Shaping a minibinder against a rubrerythrin diiron-binding domain protein

This site posed a problem of mixed chemistry: a largely helical surface where greasy side chains and tyrosines lay among acids, bases and amides. A binder had to cover the nonpolar parts without stranding the polar ones.

The target was a bacterial rubrerythrin diiron-binding domain-containing protein: MSAITIKDVLKKAIEMEEAGKIFYEYAAGITDNEDFRKIMSVLANEEVGHKHIFENMMHNVENINFSDGKNEYLQYLENYLTTKSVFDRKKFESQKYDIKNILDILDFAMDREQDSILYYMTLMTIVREEQSHLVQKIIEEERKHFIKLNKTKNLIKK

The starting design was a 73-residue minibinder: MKKLSKKEEKEAVKKLLKQSIILFKENFPVAKRYARAIKYFVFENDEELIEKYVELIEKGDIKGLEELYKEVN

Backbone model:
Amino acid sequence: MSAITIKDVLKKAIEMEEAGKIFYEYAAGITDNEDFRKIMSVLANEEVGHKHIFENMMHNVENINFSDGKNEYLQYLENYLTTKSVFDRKKFESQKYDIKNILDILDFAMDREQDSILYYMTLMTIVREEQSHLVQKIIEEERKHFIKLNKTKNLIKK
Amino acid sequence: MKKLSKKEEKEAVKKLLKQSIILFKENFPVAKRYARAIKYFVFENDEELIEKYVELIEKGDIKGLEELYKEVN
């Protein structure tokens, strides 16, 4: 059984948060709009906090193997996320200049936040209770990110 | 290797229900996508509960989800 472990899932979460930080720092750097720059910088800082939480979880987690069905879904989910440049730091760094304006940035970011929520809801159900509570808080923050991004998009649209 | 016990699986379902209700009330598009995806992944041995959960999400039945949350508690 070639198995994804809970440590593999947490490692991907750490990579996703680092990629998110890099994305939001890039977004902050490509605009003269001070309000937008401030929003992106706040989001980048919050991704750093999430990364640190997942890093601490990695040090304290038991190694848990999953059933074949769960392993297949986790592999699908990781492959899906690997195709998204926002979740792979190196791929994002090579492709980021194709993101040209604030509305494209906001659409890309909102999709990222929803994919993060999808991944972290899965993670929340496979870790121990204390860690699950931390993941739940991160999900709540990702929802707030999406709401803020959507509000920003609606304000800029014209 | 460890698996979630039936008690742990029930607690995971409670957390799923809570987050799904919030996502649905806040109009997140991912709410329906997640419900269908998780059916075959996390709760392999409680098909009836998961089928009810998926049905309620697809119908947009927030009250039904809230009542299911109370039942699981």

All structures and binding outcomes here were computed, not measured. Below, positions refer to the binder, and residues such as M121 are the target's unless stated otherwise.

Step 1. The mutation was E to L at position 44, a loop site where glutamate hydrogen-bonded to S67. The variant's predicted grip was looser than the starting design's, and it was dropped. No reliable binding arrangement emerged, perhaps because leucine could not supply that bond.

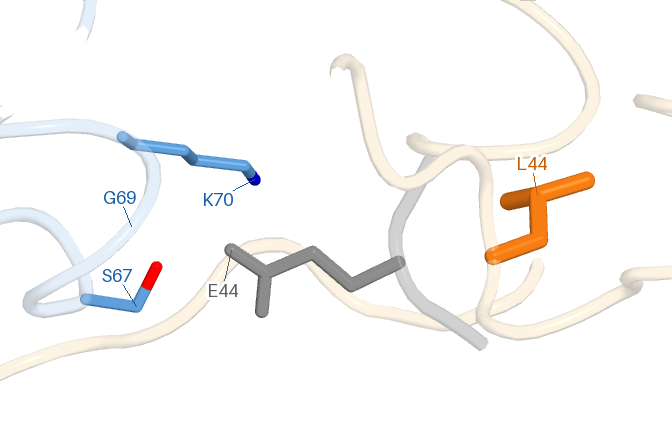
E to L at position 44, overlaid on the earlier design's pose near S67, G69 and K70, with the old side chain gray, the new one orange and target residues blue. Each close-up shows one of several predicted models, with close polar atoms joined by dashes; some don't hold up in repeat predictions, and the text doesn't count them.

Step 2. Next came F to H at position 28, where a loop phenylalanine lay against I117, R143, F146 and I147. Predicted affinity improved, and this became the working design. Histidine kept I117 and F146, while the binder's R33 gained a hydrogen bond to Q114. A smaller, more polar ring may have suited this partly charged edge, although polar contacts were also lost elsewhere.

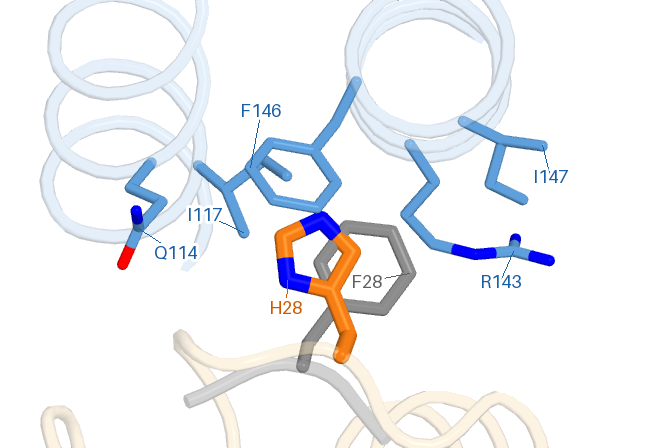
F to H at position 28, with I117, R143, F146 and I147.

Step 3. In the second helix, A to H at position 37 replaced an alanine touching Y73. This binder was expected to bind more avidly than the working design, and the mutation was kept. Histidine packed against Y73, Y80 and L118 and made a backbone hydrogen bond with Y73, probably filling space that alanine had left empty.

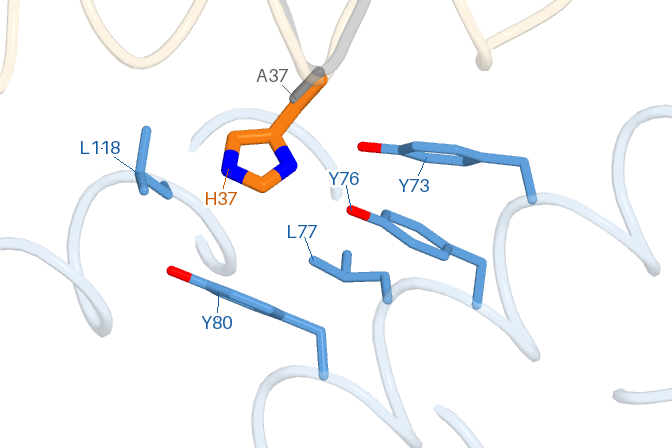
A to H at position 37, with Y73, Y76, Y80 and L118.

Step 4. L to M at position 16 altered a first-helix leucine resting on M121, M124 and T125. The modelled grip was far looser, so leucine stayed. The variant had no dependable placement on the target, suggesting that this patch needed leucine's branched shape as well as its greasiness.

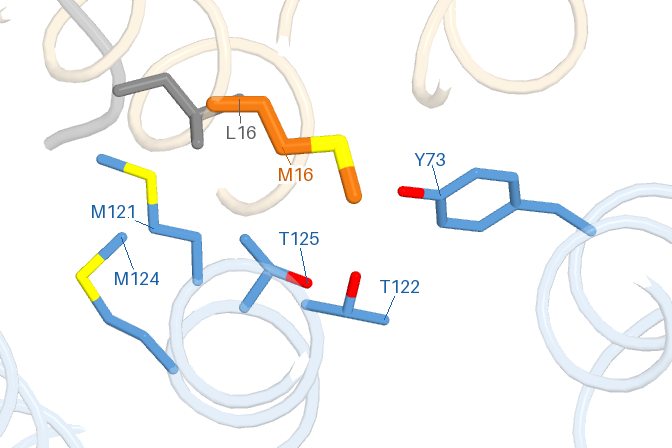
L to M at position 16, with M121, M124 and T125.

Step 5. Four mutations came together: Q to E at position 19, H to K at 28, V to A at 30 and Y to R at 40. The old residues touched, respectively, M121 and M124; I117, R143 and F146; Q114, I117 and L118; and Y73. Predicted affinity fell sharply, and the set was discarded. The binder shifted, with positions 28 and 40 losing steady contact and 30 only grazing L118. The glutamate paired with R143 but approached the like-charged E140. No single mutation could be blamed.

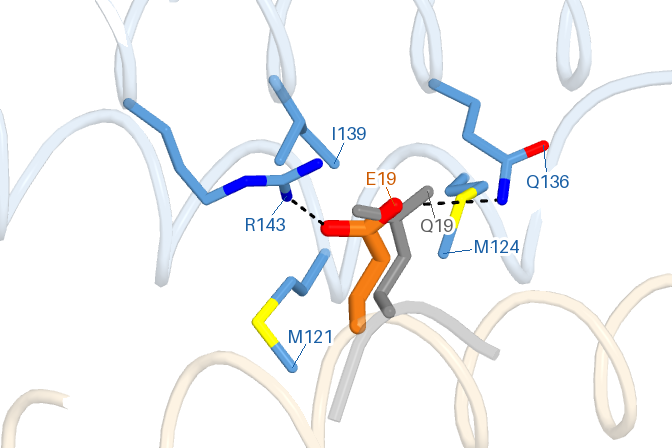
Q to E at position 19, with M121, M124, Q136, I139 and R143.

Step 6. I to Y at position 22 changed a first-helix residue packed against R143. The variant was expected to bind about as avidly as the working design, which stood. Tyrosine leaned on the same arginine, so the larger ring apparently added little.

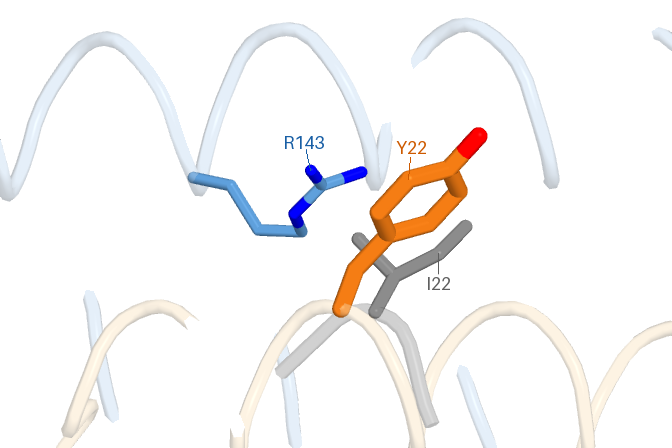
I to Y at position 22, beside R143.

Step 7. P to L at position 29 replaced the proline opening the second helix, against Q114 and F146. The computed grip was much looser, and proline was retained. Leucine found no lasting partner, and the binder's R33 lost its hydrogen bond to Q114. Proline's rigid ring may have positioned this end of the helix.

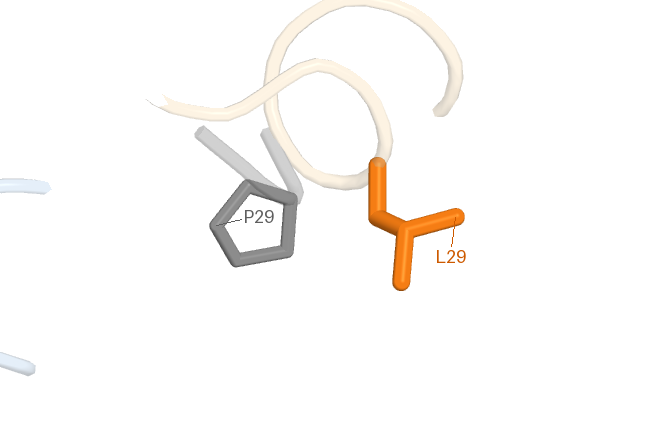
P to L at position 29, with the old binder overlaid on the new pose and no target residue near enough to draw.

Step 8. S to A at position 20 removed a hydroxyl from a first-helix residue that just brushed M121. Predicted affinity worsened greatly, so serine stayed. The variant could not be placed with confidence, and so faint an original contact did not explain why.

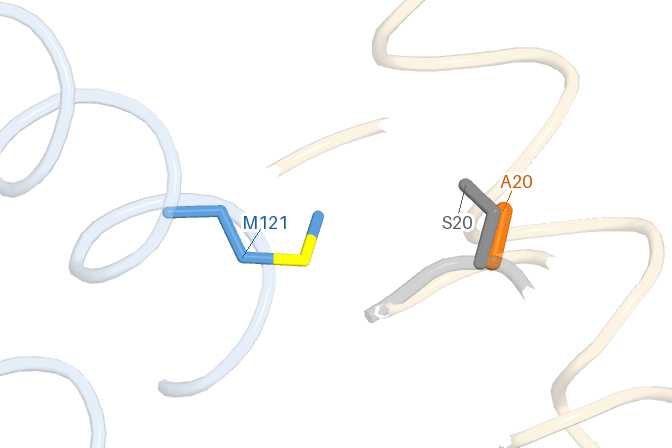
S to A at position 20, beside M121.

Step 9. E to H at position 26 changed a first-helix glutamate that formed a salt bridge with R143. This binder was expected to bind far less avidly and was set aside. Histidine still touched R143, but a mostly neutral ring presumably could not replace the charge pairing.

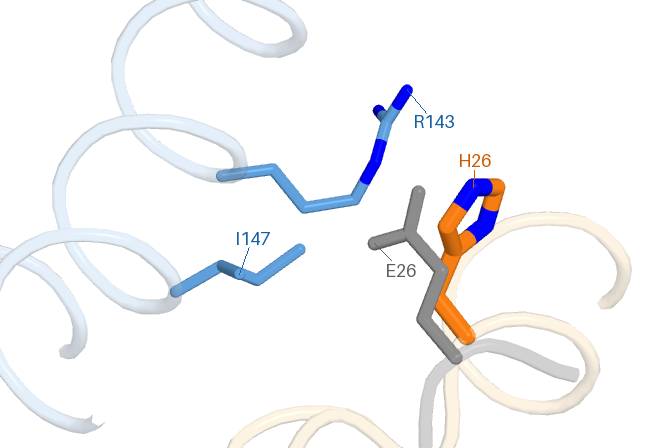
E to H at position 26, with R143 and I147.

Step 10. V to G at position 42 stripped the side chain from a loop residue resting on G69. The predicted grip was tighter, and glycine joined the working design. It only skimmed K70, but the binder's K2 gained a backbone-to-backbone hydrogen bond with S67, and its L4 reached K70. Less bulk or more flexibility may have let the binder's N-terminus settle against the target.

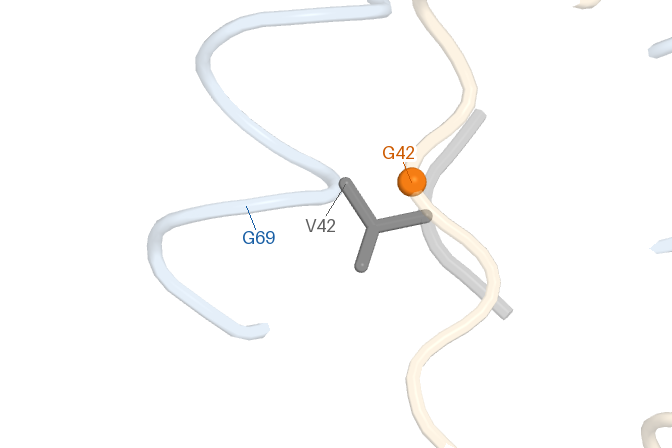
V to G at position 42, beside G69.

Step 11. V to A at position 30, now alone, trimmed a second-helix valine touching Q114, I117 and L118. Predicted affinity was roughly maintained, and the working design stood. Alanine kept Q114 and I117, and the binder's R33 gained a hydrogen bond to the D111 backbone, possibly offsetting lost packing. The new contacts from step 10 disappeared without evident net cost.

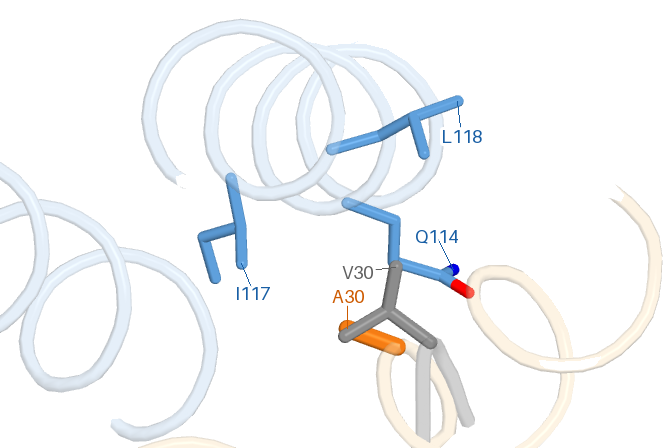
V to A at position 30, with Q114, I117 and L118.

Step 12. L to A at position 23 shortened a first-helix leucine lying against M121 and R143. The variant was expected to bind less avidly, so leucine remained. Alanine lost M121 and scarcely reached R143, probably leaving a gap that new hydrogen bonds elsewhere could not make up for.

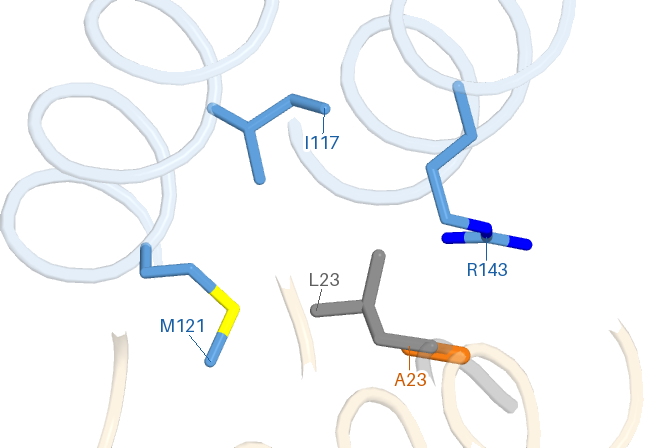
L to A at position 23, with I117, M121 and R143.

Step 13. The mutation was R to T at position 33. This second-helix arginine formed a salt bridge with D115, hydrogen-bonded to Q114 and touched L118, while sitting near the like-charged K84. The modelled grip was far looser, and arginine was kept. Threonine made no persistent contact, suggesting that arginine's reach and charge outweighed any repulsion from K84.

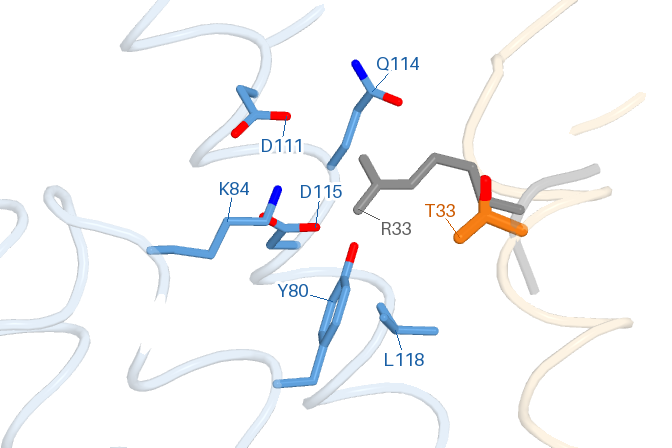
R to T at position 33, with K84, D111, Q114, D115 and L118.

Step 14. This step combined A to Q at position 12, K to N at 15, S to Y at 20 and Y to M at 53. Alanine had touched T125, while serine and tyrosine grazed M121. Lysine had packed on M124, hydrogen-bonded to S132 and formed a salt bridge with E129. Predicted affinity worsened, and none was adopted. Glutamine added hydrogen bonds to S132 and the V127 backbone, the new tyrosine met M121, and methionine lacked a steady partner. Asparagine reduced the E129 salt bridge to a hydrogen bond, a plausible cost that this combination could not isolate.

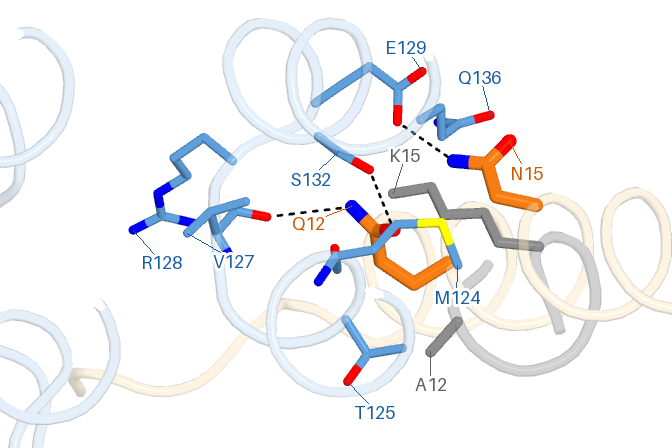
K to N at position 15 and A to Q at position 12, with T125, V127, E129 and S132.

Step 15. Q to Y at position 19 enlarged a first-helix residue resting on M124. The variant was expected to bind much less avidly and was dropped. Tyrosine left M124 to hydrogen-bond with E140, and the binder's L16 also lost M124. The ring may have disturbed packing over this methionine.

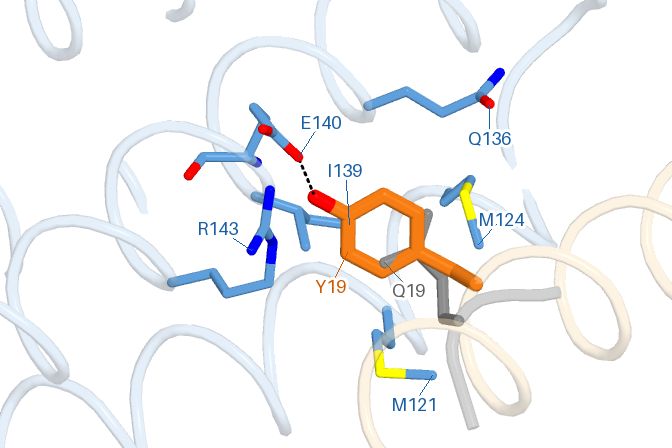
Q to Y at position 19, with M121, M124 and E140.

Step 16. K to R at position 15 conserved the charge of the first-helix lysine contacting M124, E129 and S132. The predicted grip was looser, so lysine stayed. Arginine touched M124 and S132 and hydrogen-bonded to the M124 backbone, but formed no salt bridge with E129. Geometry apparently mattered alongside charge.

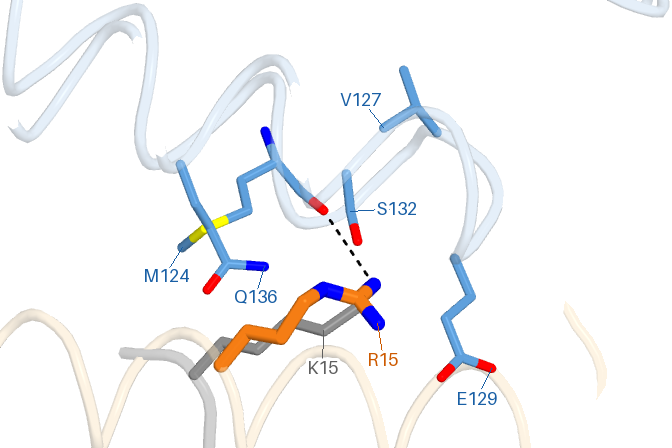
K to R at position 15, with M124, E129 and S132.

Step 17. K to Y at position 15 put an aromatic ring in place of that same E129 partner. Computed affinity dropped steeply, and the mutation was rejected. Tyrosine lay against M124, Q136 and I139, but this packing seemingly could not repay the lost polar contacts with E129 and S132.

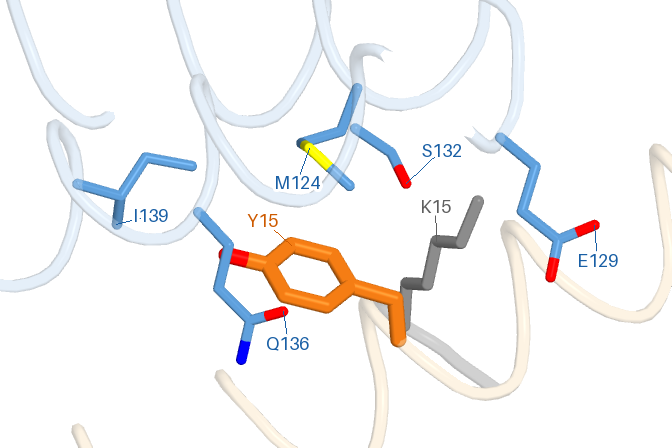
K to Y at position 15, with M124, E129, Q136 and I139.

Step 18. K to H at position 15 offered a smaller, polar ring where lysine had met M124, E129 and S132. This binder was expected to bind less avidly, leaving the working design unchanged. Histidine kept M124 and hydrogen-bonded to E129 and Q136. Every replacement here had lacked the salt bridge, making its loss the likeliest shared cause.

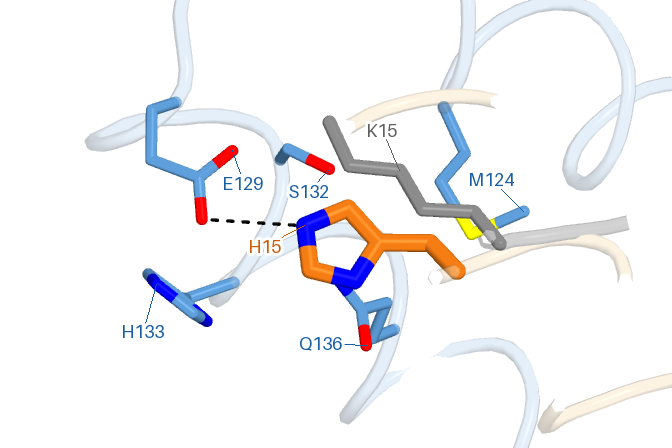
K to H at position 15, with M124, E129 and Q136.

Step 19. This step joined V to A at position 30, I to A at 38, F to L at 41 and E to K at 51. Valine had touched Q114, I117 and L118, and the loop phenylalanine K70, Y73, T122 and I126; the other two had no steady partners. The predicted grip was tighter, and all four were carried forward. Leucine kept Y73 and made a backbone hydrogen bond with K70, position 38 brushed Y73, and 51 stayed clear. Position 30 behaved as in step 11, where it was roughly neutral alone. A better-seated loop might explain the gain, but no single mutation could be credited.

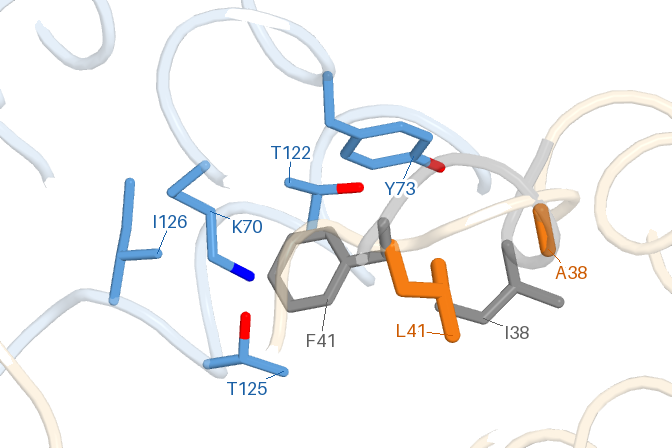
F to L at position 41 and I to A at position 38, with K70, Y73, T122 and I126.

That variant was the best overall, with a confidently modelled interface and far better predicted binding than the start. It carried the mutations from steps 2, 3, 10 and 19: MKKLSKKEEKEAVKKLLKQSIILFKENHPAAKRYARHAKYLGFENDEELIKKYVELIEKGDIKGLEELYKEVN

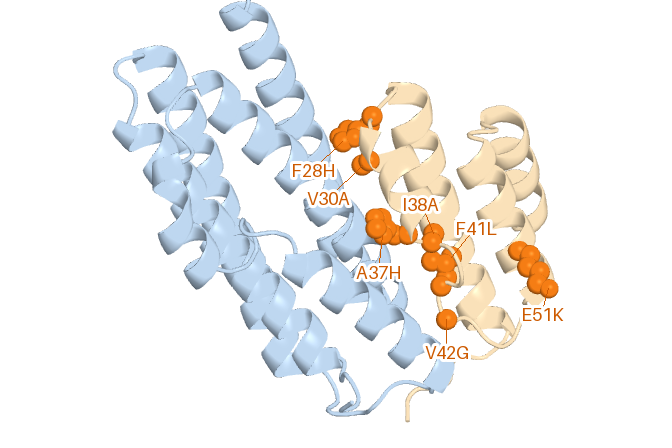
The final complex, with the target pale blue, the binder pale orange and side chains that differ from the start as orange spheres.

The predictions favored a closely fitted nonpolar center ringed by specific charge pairs. The center called for leucine at position 16, over M121, M124 and T125, and leucine at 23, finally against I117 and R143. The charge pairs called for lysine at 15 facing E129, glutamate at 26 facing R143, and arginine at 33 facing D111 and D115.

Histidine was favored at 28, near F146, and at 37, among the target's tyrosines, as was glycine at 42. Glutamine at 19, serine at 20, proline at 29 and glutamate at 44 were best retained, while 22 tolerated tyrosine and 30 alanine. The changes at 38, 41 and 51 were supported only as a group. Above all, the predictions argued against giving up those salt bridges, reshaping or shrinking the central leucines, or putting a bulky ring at 19.